# Nanobody swaps against a FixG-type immunoglobulin-like domain

The target was a FixG C-terminal immunoglobulin-like domain-containing protein from unclassified Candidatus Micrarchaeota, possibly a single domain of it.

Target sequence: MKIKYSHFPLSLRAFTRSELELTIEVENDDGQAYWIEADITLQNGLSLVPDSSLQKGRTRLGIVKEGEIKSKKLKIFSKTDPGEYKITLAVYAFDRDAVIANRQDKEITLRSERL

Starting nanobody (VHH), 119 residues: QVQLVESGGGLVQAGGSLRLSCAASGSISSNYVMGWYRQAPGKQRELVAAIDGADDTDYADSVKGRFTISRDNAKNTVYLQMNSLKPGDTAVYYCNLMLFGRGSAEAYWGQGTQVTVSS

Co-folded model of the target and the binder:
């Protein structure tokens, strides 16, 4: 199982309410289908909702069949001072018996800067 | 503990239709997947269709356009409408439920219901 991450924009604009799009892409090169879930934890200044109130959540890529590539896009809202801000991801592949067949953790660091 | 009760299997002529039901007893959180797997003799159990609590669906390529999965949230029940049945659809059909926690899941299986499609 191969997992790729990308985001746009590459950096945050400080002091401005803005949005960032995170993409999680899963390629299932294993011999069975998996149910893919991701837990997301955001540092304060980032939020899963526009009012800055939600720093922890879960997203689902769904069932990824043998040989399939599936992606999920997430909107992340920001209101930040200058500095570094972290996105922590835990991506789980469950088999049909709810056994974790794969887990991959990722920390993404975003820089917030003044114009 | 959750129990799954399947119904609606049986014998049907090719080209016919059947509707499978799977009722889940007990309390189910909103973060789940329910679905149907099937197993023909001498073959591995394969995914047929799945639906989650947000009505996102997935289907095996061999059944797309012929089978439809749906749910009744008030009854904790999922349905598989099987149209244009073929002899190759003959199998035991199993209901599956996965309940997701934080970094964890639990799986439940029904006992299976036979679907036989005659030519």
């Amino acid at each position: 199982m191969k997992i790729k991450y990308s985001h746009f924009p590459l950096s945050l604009r400080a002091f401005t309410r803005s949005e960032l799009e995170l993409t999680i892409e899963v390629e299932n090169d294993d011999g069975q289908a998996y149910w893919i879930e991701a837990d997301i934890t955001l540092q304060n200044g980032l939020s899963l909702v526009p009012d800055s109130s939600l720093q922890k959540g879960r997203t689902r890529l769904g069932i990824v069949k043998e040989g399939e590539i599936k992606s999920k896009k997430l909107k992340i809202f920001s209101k930040t001072d200058p500095g570094e801000y972290k996105i922590t991801l835990a991506v789980y592949a469950f088999d049909r018996d709810a056994v974790i067949a794969n887990r991959q953790d990722k920390e993404i660091t975003l820089r917030s800067e003044r114009l | 503990q959750v129990q799954l009760v399947e119904s609606g299997g049986g014998l049907v002529q090719a080209g016919g239709s059947l509707r499978l039901s799977c009722a889940a007893s007990g309390s189910i959180s909103s973060n789940y997947v329910m679905g149907w797997y099937r197993q023909a003799p001498g073959k591995q159990r394969e995914l047929v269709a799945a639906i989650d609590g947000a009505d996102d669906t997935d289907y095996a390529d061999s059944v797309k356009g012929r089978f439809t999965i749906s749910r009744d949230n008030a009854k904790n029940t999922v349905y598989l409408q099987m149209n244009s049945l073929k002899p190759g659809d003959t199998a035991v059909y199993y209901c599956n439920l996965m309940l997701f926690g934080r970094g964890s899941a639990e799986a439940y299986w029904g006992q299976g219901t036979q679907v036989t499609v005659s030519s």

The site covered strands bearing aromatic (W35, Y92, F94), acidic (E37, D39) and basic (K56, R58, R60) residues, along with I63, and extended to loops at K65 and D95 to A98. Numbering ran sequentially along each chain, without an antibody scheme. All structures and binding effects were predicted by computation, and none was measured. Each mutant was made from, and compared with, the best design so far, called the reference.

## CDR loops along the target's strands

Mutant 1 carried Y59R/R102K. In CDR2, Y59 had made a backbone hydrogen bond to target K65, while R102 in CDR3 had grazed target D39, T41, K56 and R58. The pair was inferior by the score. No reliable pose emerged, so neither swap could be blamed.

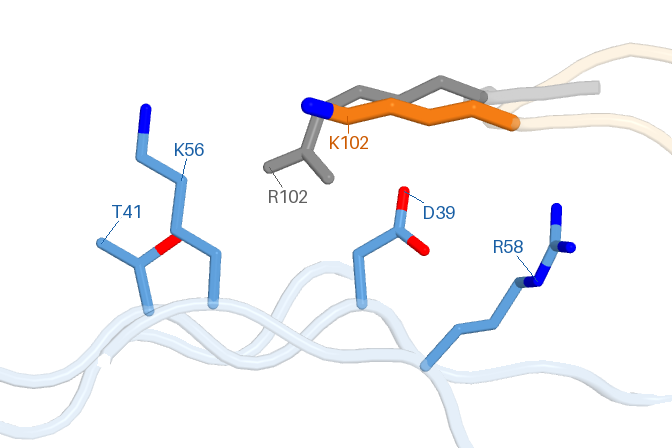
R102K is shown near target D39, T41, K56 and R58, with the old side chain gray, the new one orange and target residues blue. In every panel, a dashed line is a polar contact in that particular model; the text follows the consensus of the predictions, so the two can differ.

Mutant 2, G101Y, replaced a CDR3 glycine that had a backbone hydrogen bond to target R58. It was superior by the score and became the reference. The tyrosine only brushed R58, binder R102 settled against target D39, and binder N96 lost its bond to target R96. Replacing a flexible glycine may have steadied the loop, though the contacts did not explain why tyrosine suited it.

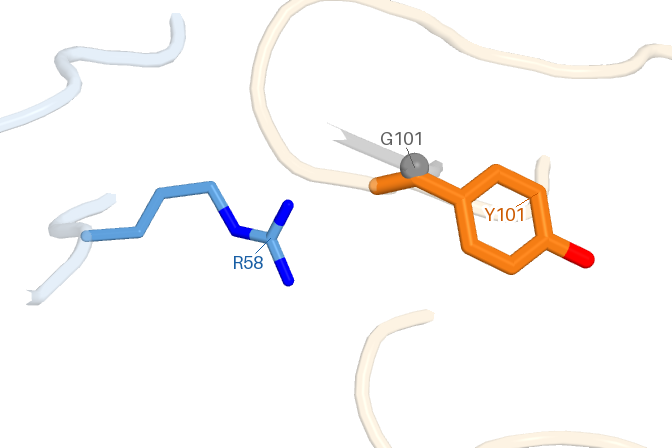
G101Y is shown beside target R58.

In CDR1, N31 had hydrogen-bonded to target R60, and mutant 3 tested N31L. By the score it was inferior. Leucine lay against target R58, and binder D52 gained packing on R60. Losing a polar partner for the arginine probably outweighed that packing.

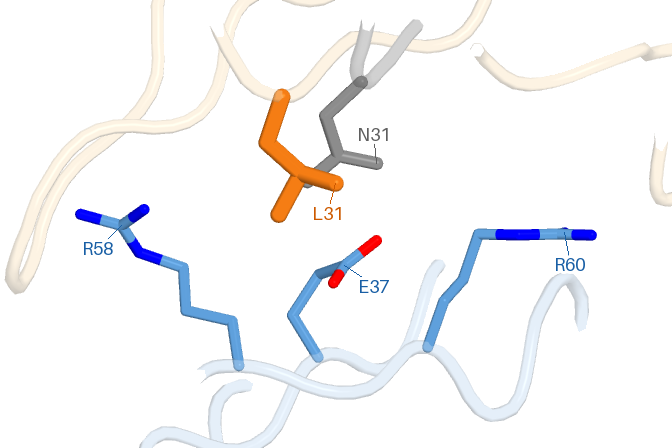
N31L is shown with target E37, R58 and R60.

Mutant 4 combined N96S/A105S in CDR3. N96 had only skimmed target R96, and A105 had rested on target F94 and A98. The result was inferior by the score. S96 held no steady contact, while S105 kept F94 and hydrogen-bonded to the A98 backbone. The pose shifted and framework R45 lost its backbone bond to target R96, which may have offset the new bond.

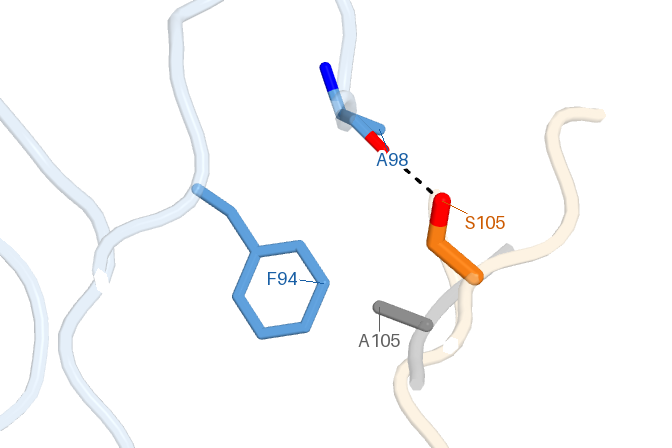
A105S is shown with target F94 and A98.

Mutant 5 introduced N31D/R102W. N31 had bonded to target R60, and R102 had touched target D39 while hydrogen-bonding to T41 and the G57 backbone. Superior by the score, it became the reference, with both swaps joining G101Y. D31 formed salt bridges to target R58 and R60 despite the nearby acid E37, and W102 spread over target D39, K56, G57 and R58. Charge pairing and broad ring packing were both plausible causes, which this mutant could not separate.

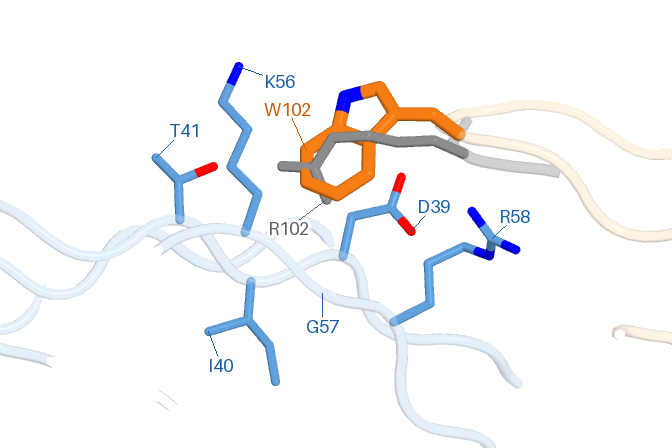
R102W is shown with target D39, T41, K56, G57 and R58.

Mutant 6 was V33M/A107Q. V33 in CDR1 had contacted target W35 and R60, and A107 in CDR3 had sat against target D97 and A98. It scored as inferior. M33 touched W35 and target I63, while Q107 bonded to the D97 backbone. Framework Y37 and R45 lost their original contacts with target R96, suggesting that the longer side chains disturbed the fit.

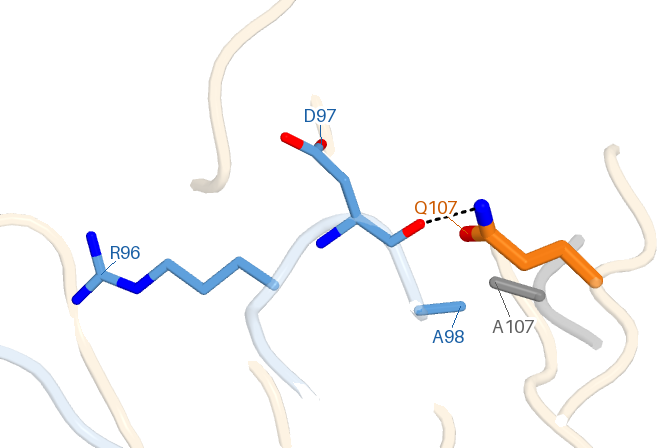
A107Q is shown with target R96, D97 and A98.

Mutant 7, D31E/A105E, altered the aspartate bridging target R58 and R60 and the alanine on target F94 and A98. The score placed it as far inferior. In a shifted pose, E31 bridged only to R60 and E105 touched only F94. Either the longer acid fitted the arginine pair poorly, or a charge was unwelcome beside F94, or perhaps both.

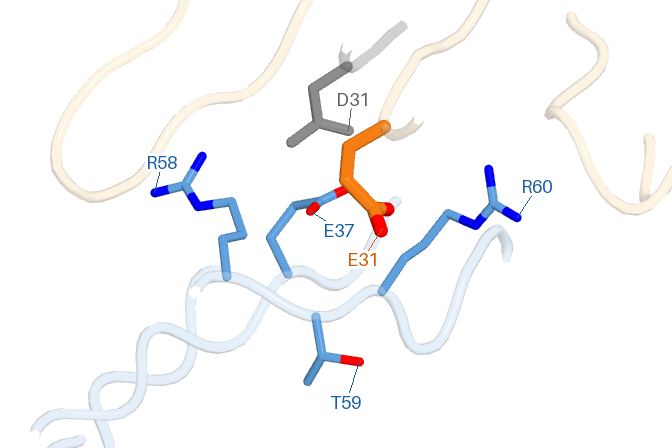
D31E is shown with target E37, R58, T59 and R60.

## CDR2 opposite target I63 and K65

Binder D58 had formed salt bridges with target K65 and K70, and mutant 8 made the swap D58F. It was far superior by the score and was carried forward as the reference. F58 packed against target I63 and K65, and framework D61 gained a salt bridge to K65, although binder Y59 lost its bond there. Exposed salt bridges often contribute little, so covering the isoleucine and the lysine's hydrocarbon stem was probably worth more.

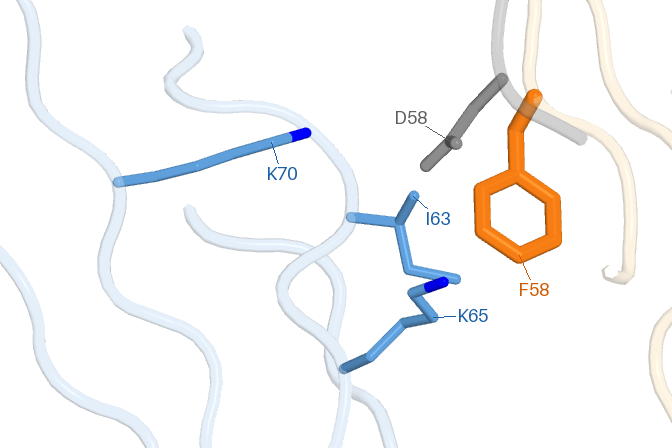
D58F is shown with target I63, K65 and K70.

## CDR3 and its neighbors across the site

Mutant 9, Y101E, changed a tyrosine that now had a backbone hydrogen bond to target R58. It proved far inferior by the score. The glutamate hardly reached R58 and formed no salt bridge. An opposite charge nearby was evidently not enough, though the contacts left the size of the loss unexplained.

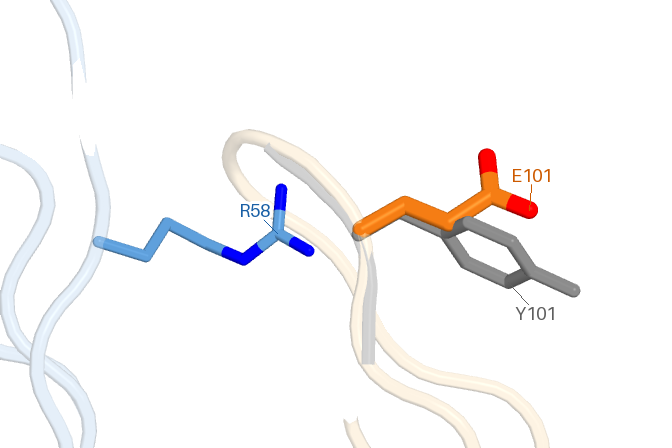
Y101E is shown beside target R58.

Mutant 10 applied A107N to the alanine resting on target D97. By the score it was far inferior. N107 kept that contact and bonded to the target R96 backbone, but binder R45 lost its bond to R96, binder A50 left target W35, and binder D52 lost its salt bridge to target R60. Accommodating the amide apparently cost contacts across the interface.

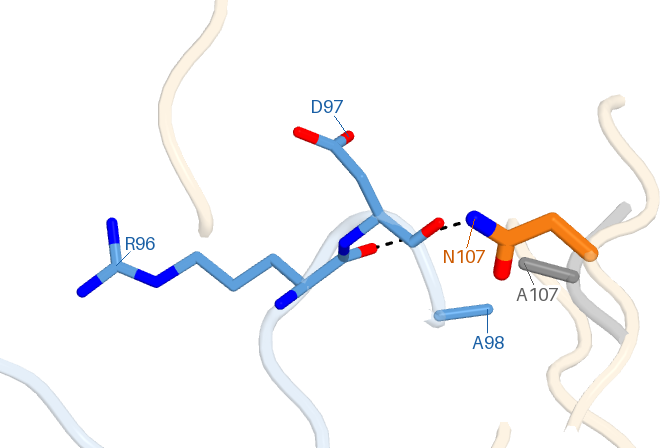
A107N is shown with target R96, D97 and A98.

Binder G103 had made a backbone hydrogen bond to target D39. Mutant 11, G103S, was inferior by the score. Serine kept the bond and added contact with target Y92, while binder A50 came off target W35. The loop may have preferred a backbone shape most accessible to glycine.

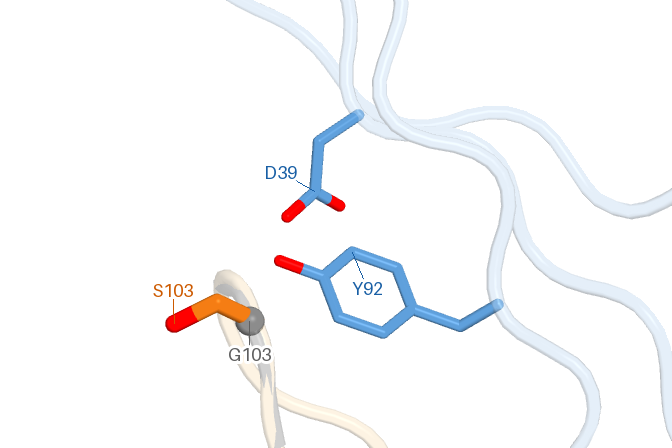
G103S is shown with target D39 and Y92.

Mutant 12 carried F58I/A105P, replacing the CDR2 ring on target I63 and K65 and the alanine on target F94 and A98. It scored as far inferior. Its pose was too uncertain to interpret. Proline could have distorted CDR3, or isoleucine could have covered less surface.

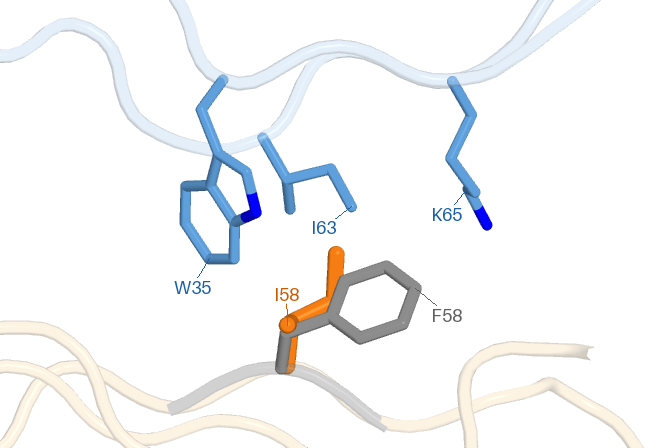
F58I is shown laid onto the earlier design's pose, with target W35, I63 and K65.

Mutant 13 was F100L/W102D. F100 had lain against target W35, E37, R60 and F94, and W102 against target D39 and K56 to R58. This pair was far inferior by the score. L100 retained only W35, and D102 gave up the tryptophan's packing while placing its charge near D39. Lost aromatic surface and repulsion probably both mattered, in unknown shares.

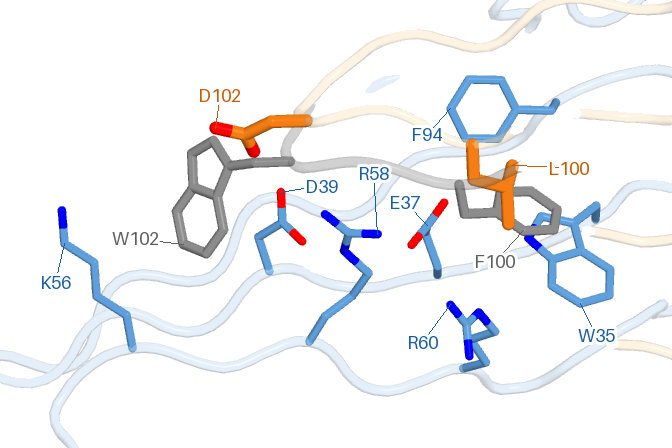
F100L/W102D is shown with target W35, E37, D39, K56, R58, R60 and F94.

Mutant 14 tested A105W alone, at the contact with target F94 and A98. The score marked it far inferior. Tryptophan touched F94 and target I100, but binder R45, F58 and F100 lost interactions with target R96, K65 and R60, respectively. The bulk seemed to alter how the whole binder sat.

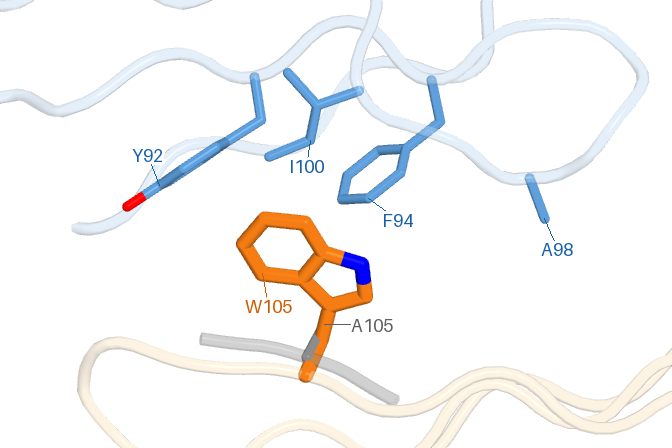
A105W is shown with target Y92, F94, A98 and I100, the old binder laid onto the new pose.

Mutant 15, G103R, returned to the glycine bonded to target D39. It came out inferior by the score. The arginine kept that bond and touched target Y92, but approached the target's own R103, and binder Y101 and W102 lost their hold on target R58. Repulsion may have added to the cost of giving up glycine.

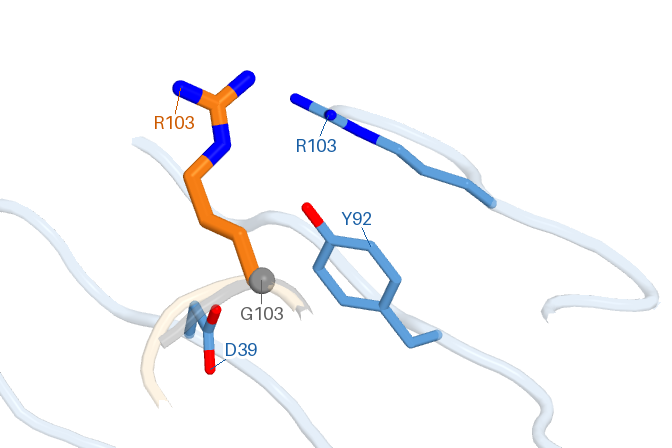
Binder G103R is shown with target D39, Y92 and R103.

In mutant 16, A107G removed the methyl group from the residue touching target D97. It was inferior by the score. Glycine merely grazed target A98, and binder Y101 lost its bond to target R58. Taken with the larger replacements, this suggested that alanine was about the size the space allowed.

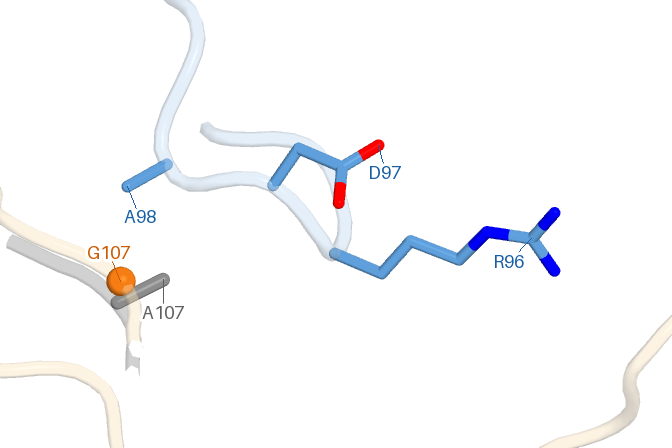
A107G is shown with target R96, D97 and A98.

## Around target R58 and R60

Mutant 17, D31N, restored the starting residue in place of the aspartate bridging target R58 and R60. By the score it was inferior. N31 made only a hydrogen bond to R60. Because the two side chains are nearly the same shape, this single swap pointed to the charge as useful in itself.

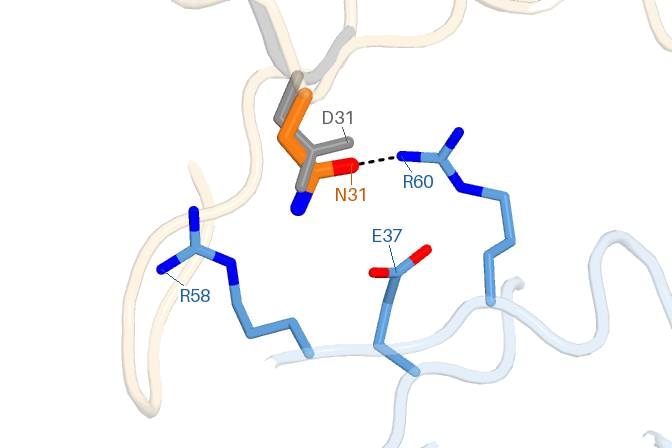
D31N is shown with target E37, R58 and R60.

Mutant 18 exchanged the same bridging aspartate through D31V and was far inferior by the score. Valine leaned on target R58 with no polar bond to either arginine. As with leucine, a nonpolar side chain appeared ill suited to this charged patch.

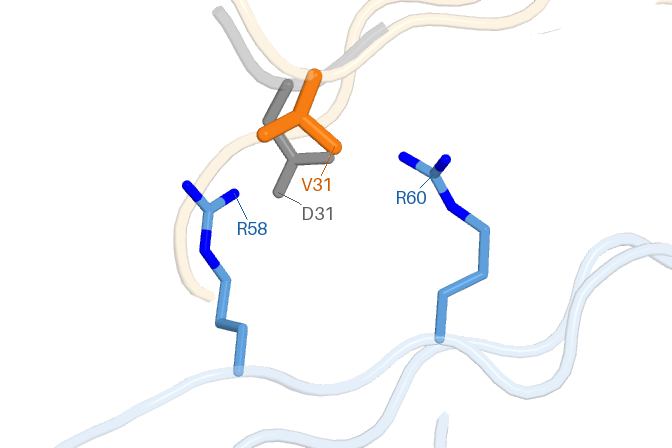
D31V is shown with target R58 and R60.

Mutant 19, F100Y, added a hydroxyl to the CDR3 ring lying among target W35, E37, R60 and F94. It scored as far inferior. Tyrosine kept all those partners and made a backbone hydrogen bond to target R58, so the contacts did not explain the loss. Burying the hydroxyl without a partner was one possibility.

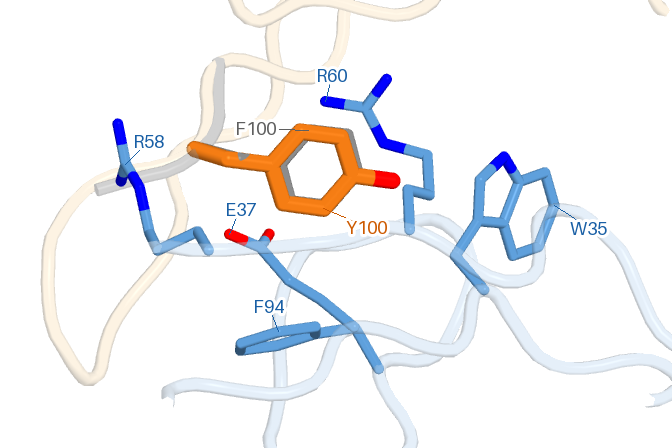
F100Y is shown with target W35, E37, R58, R60 and F94.

## The whole interface

The best design was mutant 8, carrying N31D/D58F/G101Y/R102W. It was far superior to the start by the score, and its interface was predicted with confidence.

Final sequence: QVQLVESGGGLVQAGGSLRLSCAASGSISSDYVMGWYRQAPGKQRELVAAIDGADDTFYADSVKGRFTISRDNAKNTVYLQMNSLKPGDTAVYYCNLMLFYWGSAEAYWGQGTQVTVSS

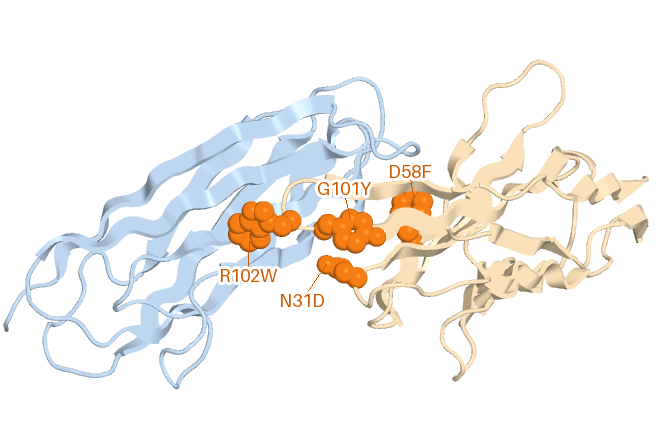
The final complex is shown with the target pale blue, the binder pale orange and side chains that differ from the start as orange spheres.

The predictions favored a binder with aspartate at 31, pairing with target R58 and R60, and phenylalanine at 58, covering target I63 and K65. In CDR3 they favored phenylalanine at 100 against target W35 and F94, tyrosine at 101, and tryptophan at 102, although the tryptophan's contribution was never isolated. Small residues completed the loop: glycine at 103 and alanine at 105 and 107. Framework Y37, R45 and W109, never varied, held target R96.

The predictions disfavored nonpolar residues at binder position 31, an acid at 101 and possibly at 102, a hydroxyl on the ring at 100, and larger side chains at 103, 105 or 107. At those small positions, a new local contact repeatedly came with losses elsewhere in the modelled interface.